Researcher: A tryptophan on a strand, with tyrosines nearby, marks the site on this DUF1801 domain-containing protein from Alphaproteobacteria. The binder is a nanobody, and both chains are numbered sequentially.

Target: MSDLKTQENDGDVLAYLESVPKRLDDSRVLLSLMERVSGCPPKMWGDSIVGFGAYEYTNTTGKPARWMLTGFAPRKAQMSIYVMNGFSRYKEQLERLGKHKHSVSCLYVTRLANIDLGVLEEILTDSLAQMRETYGAP

Starting binder: EVKLVESGGGLVQPGGSLRLSCAASGSISNFLIMGWYRQTPGKQRDLVADINIKGTPFYGDSVKGRFTISRDNTKNTVYLQMNSLKPEDTAVYYCYGAVNPEAEYWGQGTQVTVSS

Co-folded model of the target and the binder:
Amino acid sequence: MSDLKTQENDGDVLAYLESVPKRLDDSRVLLSLMERVSGCPPKMWGDSIVGFGAYEYTNTTGKPARWMLTGFAPRKAQMSIYVMNGFSRYKEQLERLGKHKHSVSCLYVTRLANIDLGVLEEILTDSLAQMRETYGAP
Amino acid sequence: EVKLVESGGGLVQPGGSLRLSCAASGSISNFLIMGWYRQTPGKQRDLVADINIKGTPFYGDSVKGRFTISRDNTKNTVYLQMNSLKPEDTAVYYCYGAVNPEAEYWGQGTQVTVSS
Repeated sequence: MSDLKTQENDGDVLAYLESVPKRLDDSRVLLSLMERVSGCPPKMWGDSIVGFGAYEYTNTTGKPARWMLTGFAPRKAQMSIYVMNGFSRYKEQLERLGKHKHSVSCLYVTRLANIDLGVLEEILTDSLAQMRETYGAP
Repeated sequence: EVKLVESGGGLVQPGGSLRLSCAASGSISNFLIMGWYRQTPGKQRDLVADINIKGTPFYGDSVKGRFTISRDNTKNTVYLQMNSLKPEDTAVYYCYGAVNPEAEYWGQGTQVTVSS
């Protein structure tokens, strides 16, 4: 299996977000929130994901690889929010969050107005701490 | 591409035990998290337990103290030991794992039925 196709790059984050005007207001909220809670500047990952921080792991070919600590992607149908340690610890928070769906490591919301941003901040703050402890990431 | 296959489900009386296995078709050593969800009849899917890359487990309140998750990277397998089973543990149990959002994997599920 080859490594991930999505890589951190020097693309212009603000220009990208402005190119998705339907999601721009919510994207600006997440940009500010995630930069503050992570202490990391935003970076493009691939052509459509804004990531904050990075951790390293060994890929299936034995080589070092990187992925973001947290991030978001403005999608056609929803905002994707990356919670990299998964959601097992956040059952109570998810019950208070508002309207959402999630996969193993990704939270999906249609509009940030449909959720409690304070609860989202609780989840992201704990997730970043857990990821940094697990991977030794700055 | 990794495939996850569950085994070990079945019918058991209340108070009994079962051990579920989740065998991966490839290496799990870089999986950030692996674990078990269950689908209880008439309810939303419920997180049972998971275990991170360092082997630190997390348990749902309803199973804490009764279930034990473990991870064996040399056998590419995750185990769920289920003791003191109750009728409310009846569900389809799904194994899952993730390296990141672009690489998430789910098993087909195994039925656990706790009934006299």

Modeller: Nothing here is measured; structures and outcomes alike are computed predictions. Initially, CDR3 lies against target W67 and V104, while CDR2 reaches S88, R89 and Y135.

Researcher: Does N30D/A98F/E102F improve or worsen binding?

Modeller: It improves predicted binding and becomes the parent sequence. In CDR3, F98 adds target N85 to alanine's V104 contact, while F102 trades a hydrogen bond to T6 for packing against W67 and Y82. CDR1's D30 has no lasting contact. The aromatics plausibly cover more nonpolar surface, but the binder also moves, and no substitution is isolated.

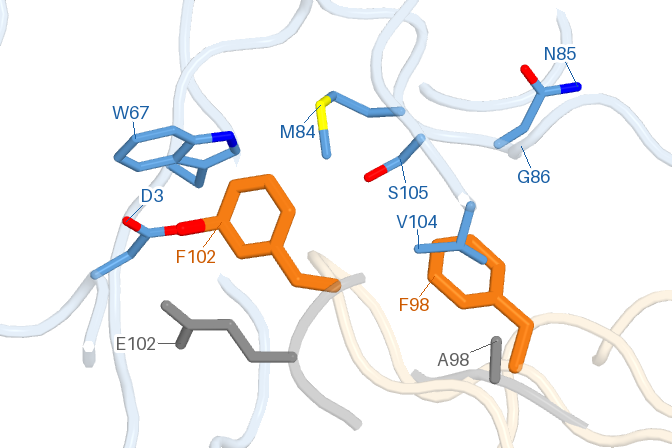
E102F and A98F near target W67, N85 and V104, with old side chains gray, new ones orange and target residues blue. These views use one predicted model apiece and draw its polar contacts as dashes; the text follows the consensus of the predictions, so the two can differ.

Researcher: With D50S/P101V/E104D, does it hold on any differently?

Modeller: Yes, its predicted hold is far weaker, with no reliable placement. In the parent, CDR2's D50 hydrogen-bonds to target S88 and pairs with R89, while CDR3's P101 meets Y57 and W67, and E104 meets V104. Losing the salt bridge or proline's rigidity could each matter.

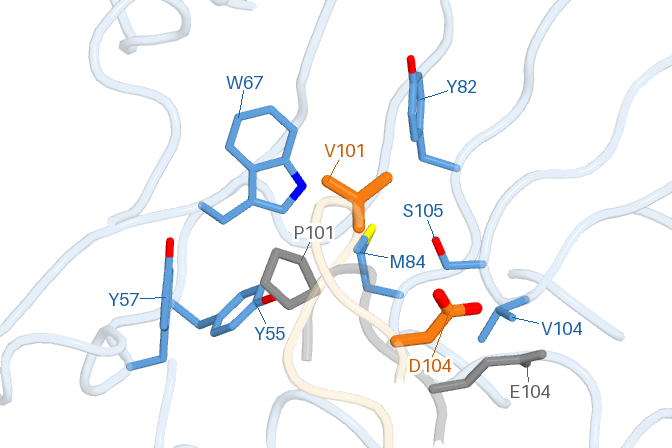
P101V and E104D with target Y57, W67 and V104.

Researcher: Is I53V worth it?

Modeller: Probably not; binding is predicted to fall. Either side chain at this CDR2 position only grazes target T134. Backbone hydrogen bonds from binder S29 and N100 disappear, so the cost may be indirect.

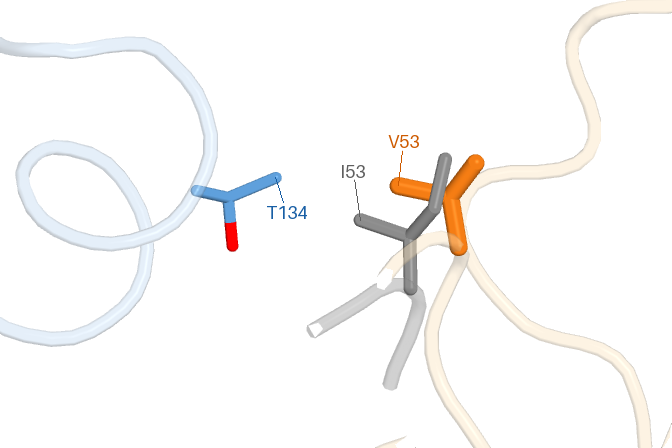
I53V beside target T134.

Researcher: Characterise the effect of E104V.

Modeller: Unfavourable: modelled binding suffers. Both residues rest against the target's V104, and binder I28 loses G62. Those contacts don't really explain the decline.

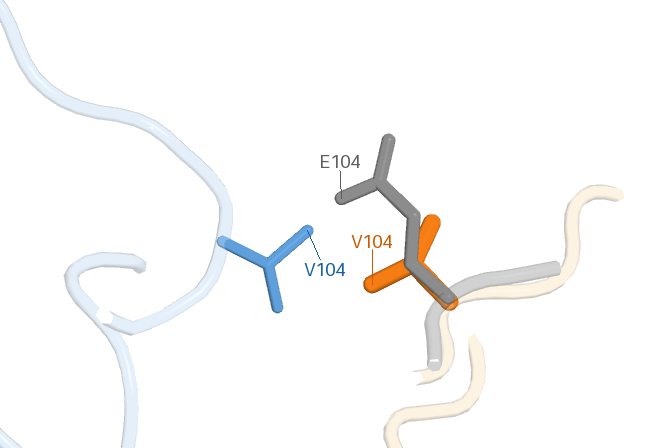
Binder E104V beside target V104.

Researcher: How would N52V/P57M/F98R fare against the parent sequence?

Modeller: Likely far worse, with no dependable docking. CDR2's N52 and P57 only brush the target, whereas F98 lies against its N85 and V104. A charge in that partly nonpolar spot is my suspect, though all three change together.

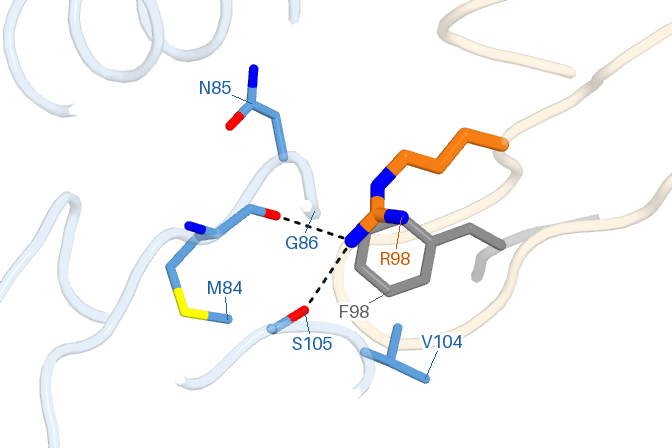
F98R with target M84, N85 and V104.

Researcher: Does I28T help or hurt binding?

Modeller: It helps, by prediction, and joins the parent sequence. This CDR1 isoleucine touches target T61 and G62; threonine has no persistent partner. The binder resettles, S29 rearranges its hydrogen bonds, and D30 gains one to target Y57. Giving up the isoleucine's contacts may let the loop sit better.

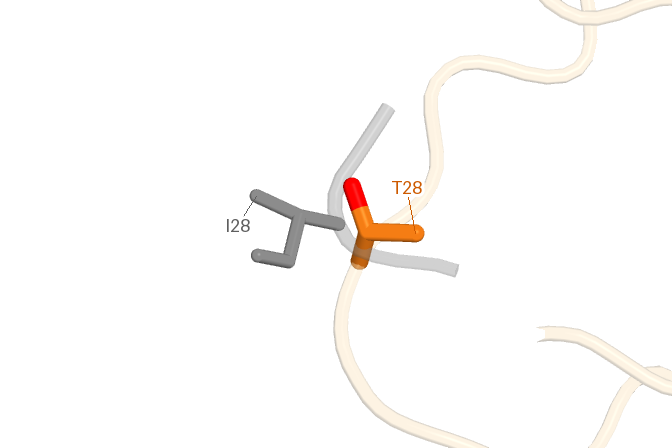
I28T, with no target residue near enough to draw.

Researcher: Does swapping in S29W/Y96I/F98Y change its hold?

Modeller: Yes, the expected hold drops sharply. W29 leans on target T60, but the backbone hydrogen bond there goes. In CDR3, I96 gives up tyrosine's V104 contact, and Y98 hydrogen-bonds to S105 but loses M84. The binder moves and D30 leaves Y57, so blame cannot be assigned.

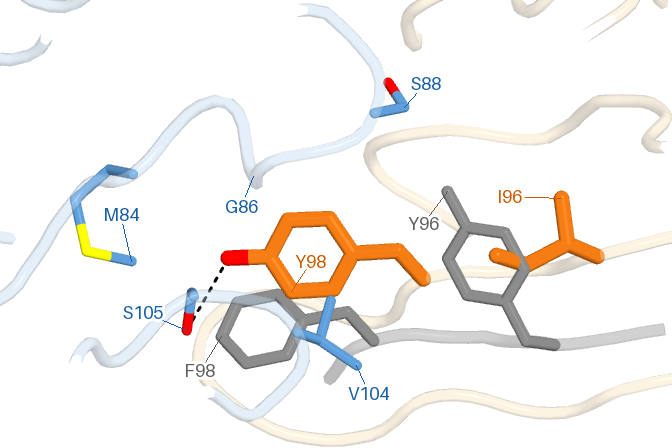
F98Y and Y96I with target M84, V104 and S105.

Researcher: Is D30Y/L32F/F98G worthwhile?

Modeller: Probably not; weaker binding is predicted. Y30 exchanges the hydrogen bond to target Y57 for packing along T58 to T60. CDR1 position 32 leaves Y55, Y57 and Y135 for V104, which G98 scarcely reaches. In the new orientation, F32 may partly fill the vacated space.

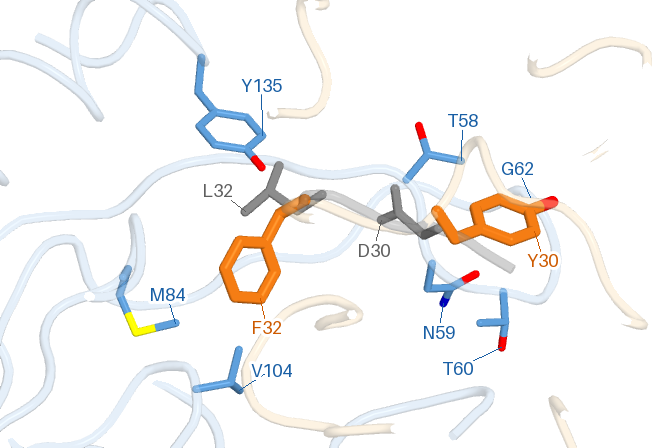
D30Y and L32F with target T58, N59, T60 and V104.

Researcher: What is the effect of I33V?

Modeller: Strongly unfavourable for computed binding. CDR1's I33 rests against target N85, which valine hardly reaches. The binder repositions, losing the S29 and D30 hydrogen bonds. One extra carbon apparently helps seat the whole loop.

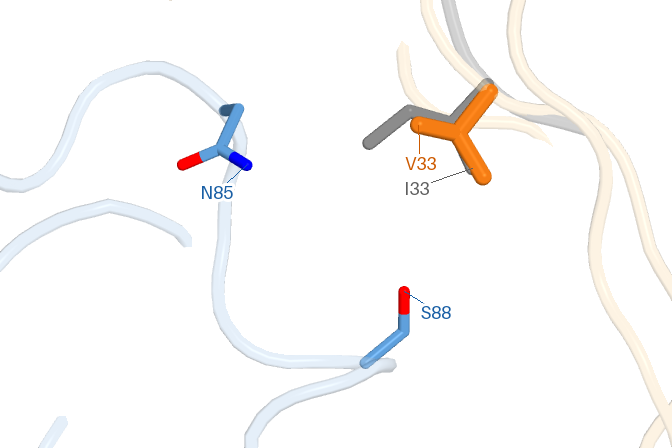
I33V with target N85 and S88.

Researcher: How would L32I compare with the parent sequence?

Modeller: Likely better, and it is carried forward. Isoleucine keeps target Y57 and Y135 but releases Y55. Binder S29 picks up N59, while D30 loses it and nears the like-charged D3. Branching closer to the backbone may suit the tyrosines, though the contacts show no clear reason.

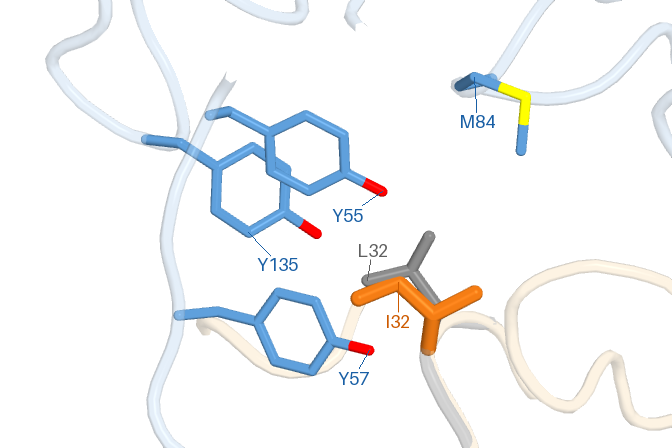
L32I with target Y55, Y57 and Y135.

Researcher: Is binding better or worse with E104P?

Modeller: Far worse, in the prediction. Proline still touches target V104 but cannot make the hydrogen bond glutamate now forms with its backbone. The binder moves and CDR1's contacts rearrange. Proline may also distort CDR3.

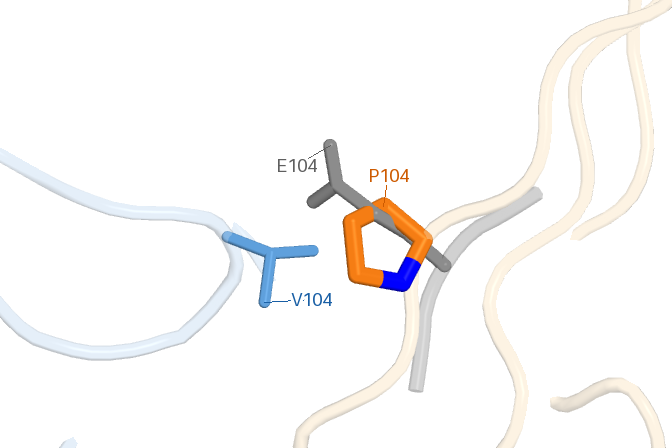
Binder E104P beside target V104.

Researcher: Would S29D/F58Y/N100V hold on differently?

Modeller: Yes, less well, as modelled. D29 keeps serine's contacts and adds a hydrogen bond to target T61, and CDR2 position 58 stays against R89. CDR3's V100 abandons hydrogen bonds to Y55 and Y57 for contact with L4 and W67. That polar loss is the likeliest cause, though not isolated.

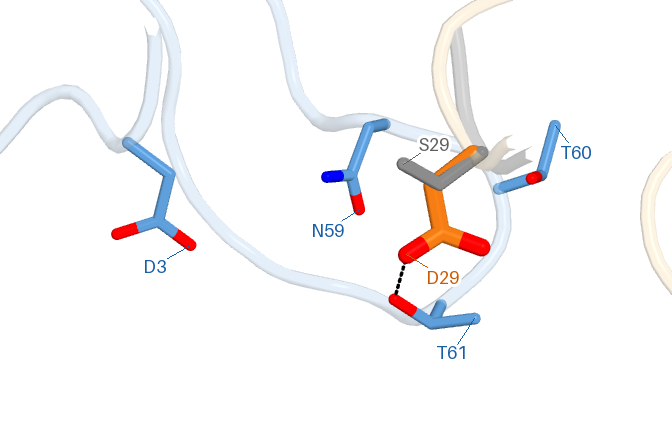
S29D with target N59, T60 and T61.

Researcher: Anything to gain from I32K?

Modeller: Probably not; predicted binding declines. Lysine keeps target Y135, reaches M131 and hydrogen-bonds to M84's backbone, but leaves Y57. The binder shifts, and S29 loses its bonds to T60. A compact, uncharged side chain seems to fit better.

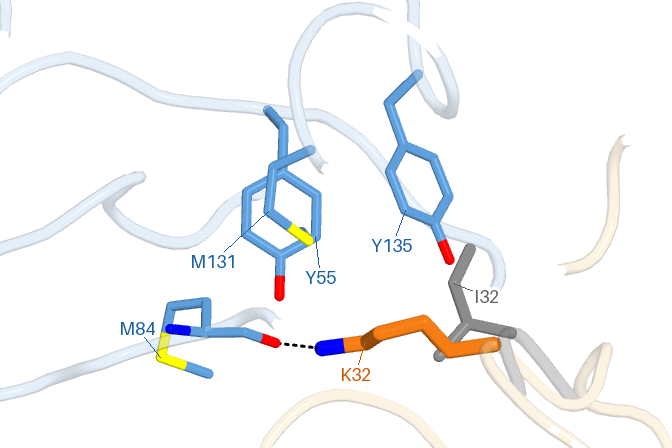
I32K with target M84, M131 and Y135.

Researcher: How do you characterise F98A?

Modeller: Very unfavourable: expected binding falls steeply. Phenylalanine spans target M84, V104 and S105; alanine holds none of them, and the displaced binder loses S29's bonds to T60. This isolates position 98 and suggests its ring anchors the interface.

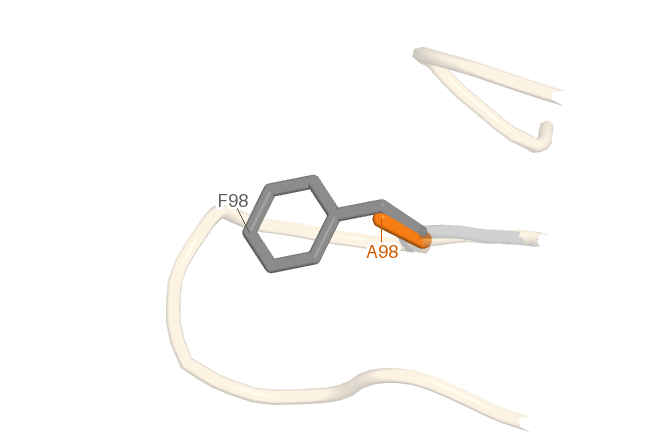
F98A, with no target residue near enough to draw.

Researcher: Where would T28R stand against the parent sequence?

Modeller: Likely on par, so threonine stays. It just skims target T60, and arginine finds no stable partner. Neighbouring contacts reshuffle without net benefit, suggesting this side chain need not touch the target.

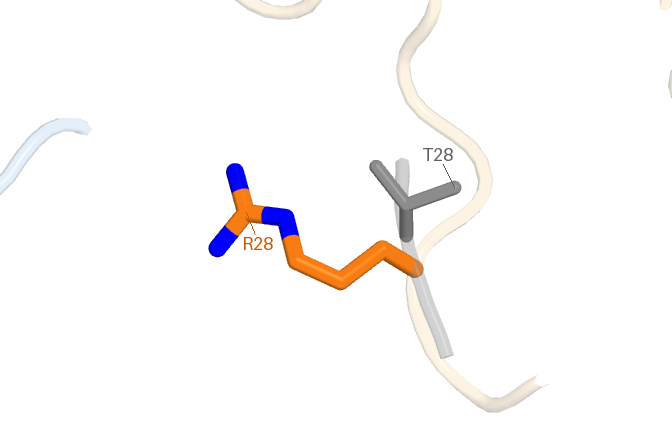
T28R, with no target residue near enough to draw.

Researcher: Does F58W/Y96F/P101R strengthen or weaken binding?

Modeller: It greatly weakens predicted binding. W58 and F96 retain target R89 and V104 respectively, but R101 leaves W67 for L4, and S29's bonds to T60 vanish. Removing proline from the tryptophan may be responsible, though the other substitutions could contribute.

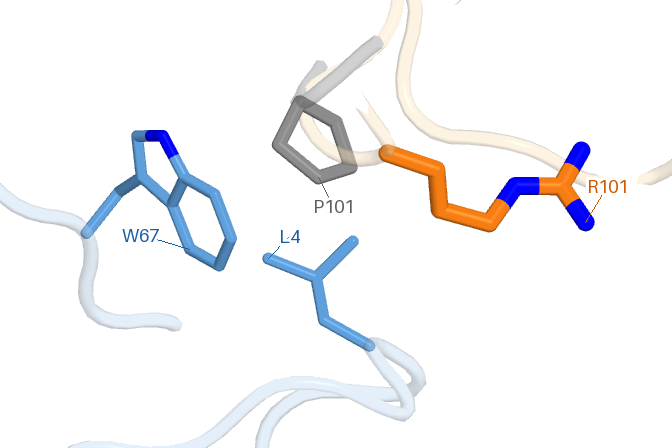
P101R with target L4 and W67.

Researcher: Which design comes out best overall?

Modeller: The one from the L32I step, carrying I28T/N30D/L32I/A98F/E102F. It is predicted to bind far better than the start, with a confidently modelled interface.

Final binder: EVKLVESGGGLVQPGGSLRLSCAASGSTSDFIIMGWYRQTPGKQRDLVADINIKGTPFYGDSVKGRFTISRDNTKNTVYLQMNSLKPEDTAVYYCYGFVNPFAEYWGQGTQVTVSS

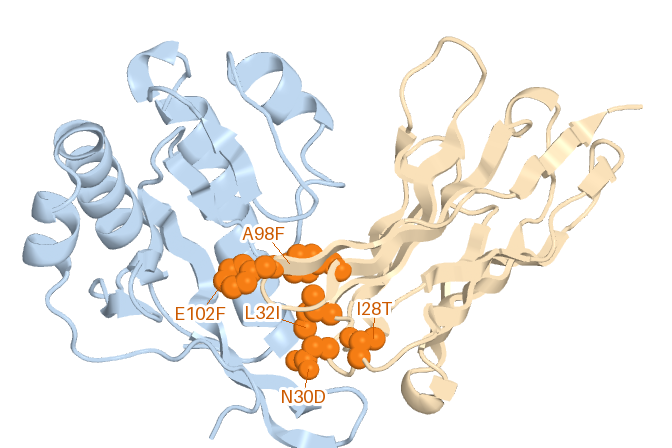
The final complex, with target pale blue, binder pale orange and side chains differing from the start as orange spheres.

Researcher: What does this target want from a binder?

Modeller: The predictions favor phenylalanine at binder 98 against target M84, V104 and S105, and isoleucine at 32 against Y57 and Y135. They also favor keeping I33, I53 and E104, with threonine or arginine over isoleucine at 28.

Less certainly, since these change only in groups, they favor P101 and F102 against target W67, hydrogen bonds from D30 and N100 to Y57, and D50 paired with R89. Avoid shrinking 33, 53 or 98, lysine at 32, valine or proline at 104, and disturbing S29's backbone bonding to target T60, whose loss accompanies many of the predicted declines.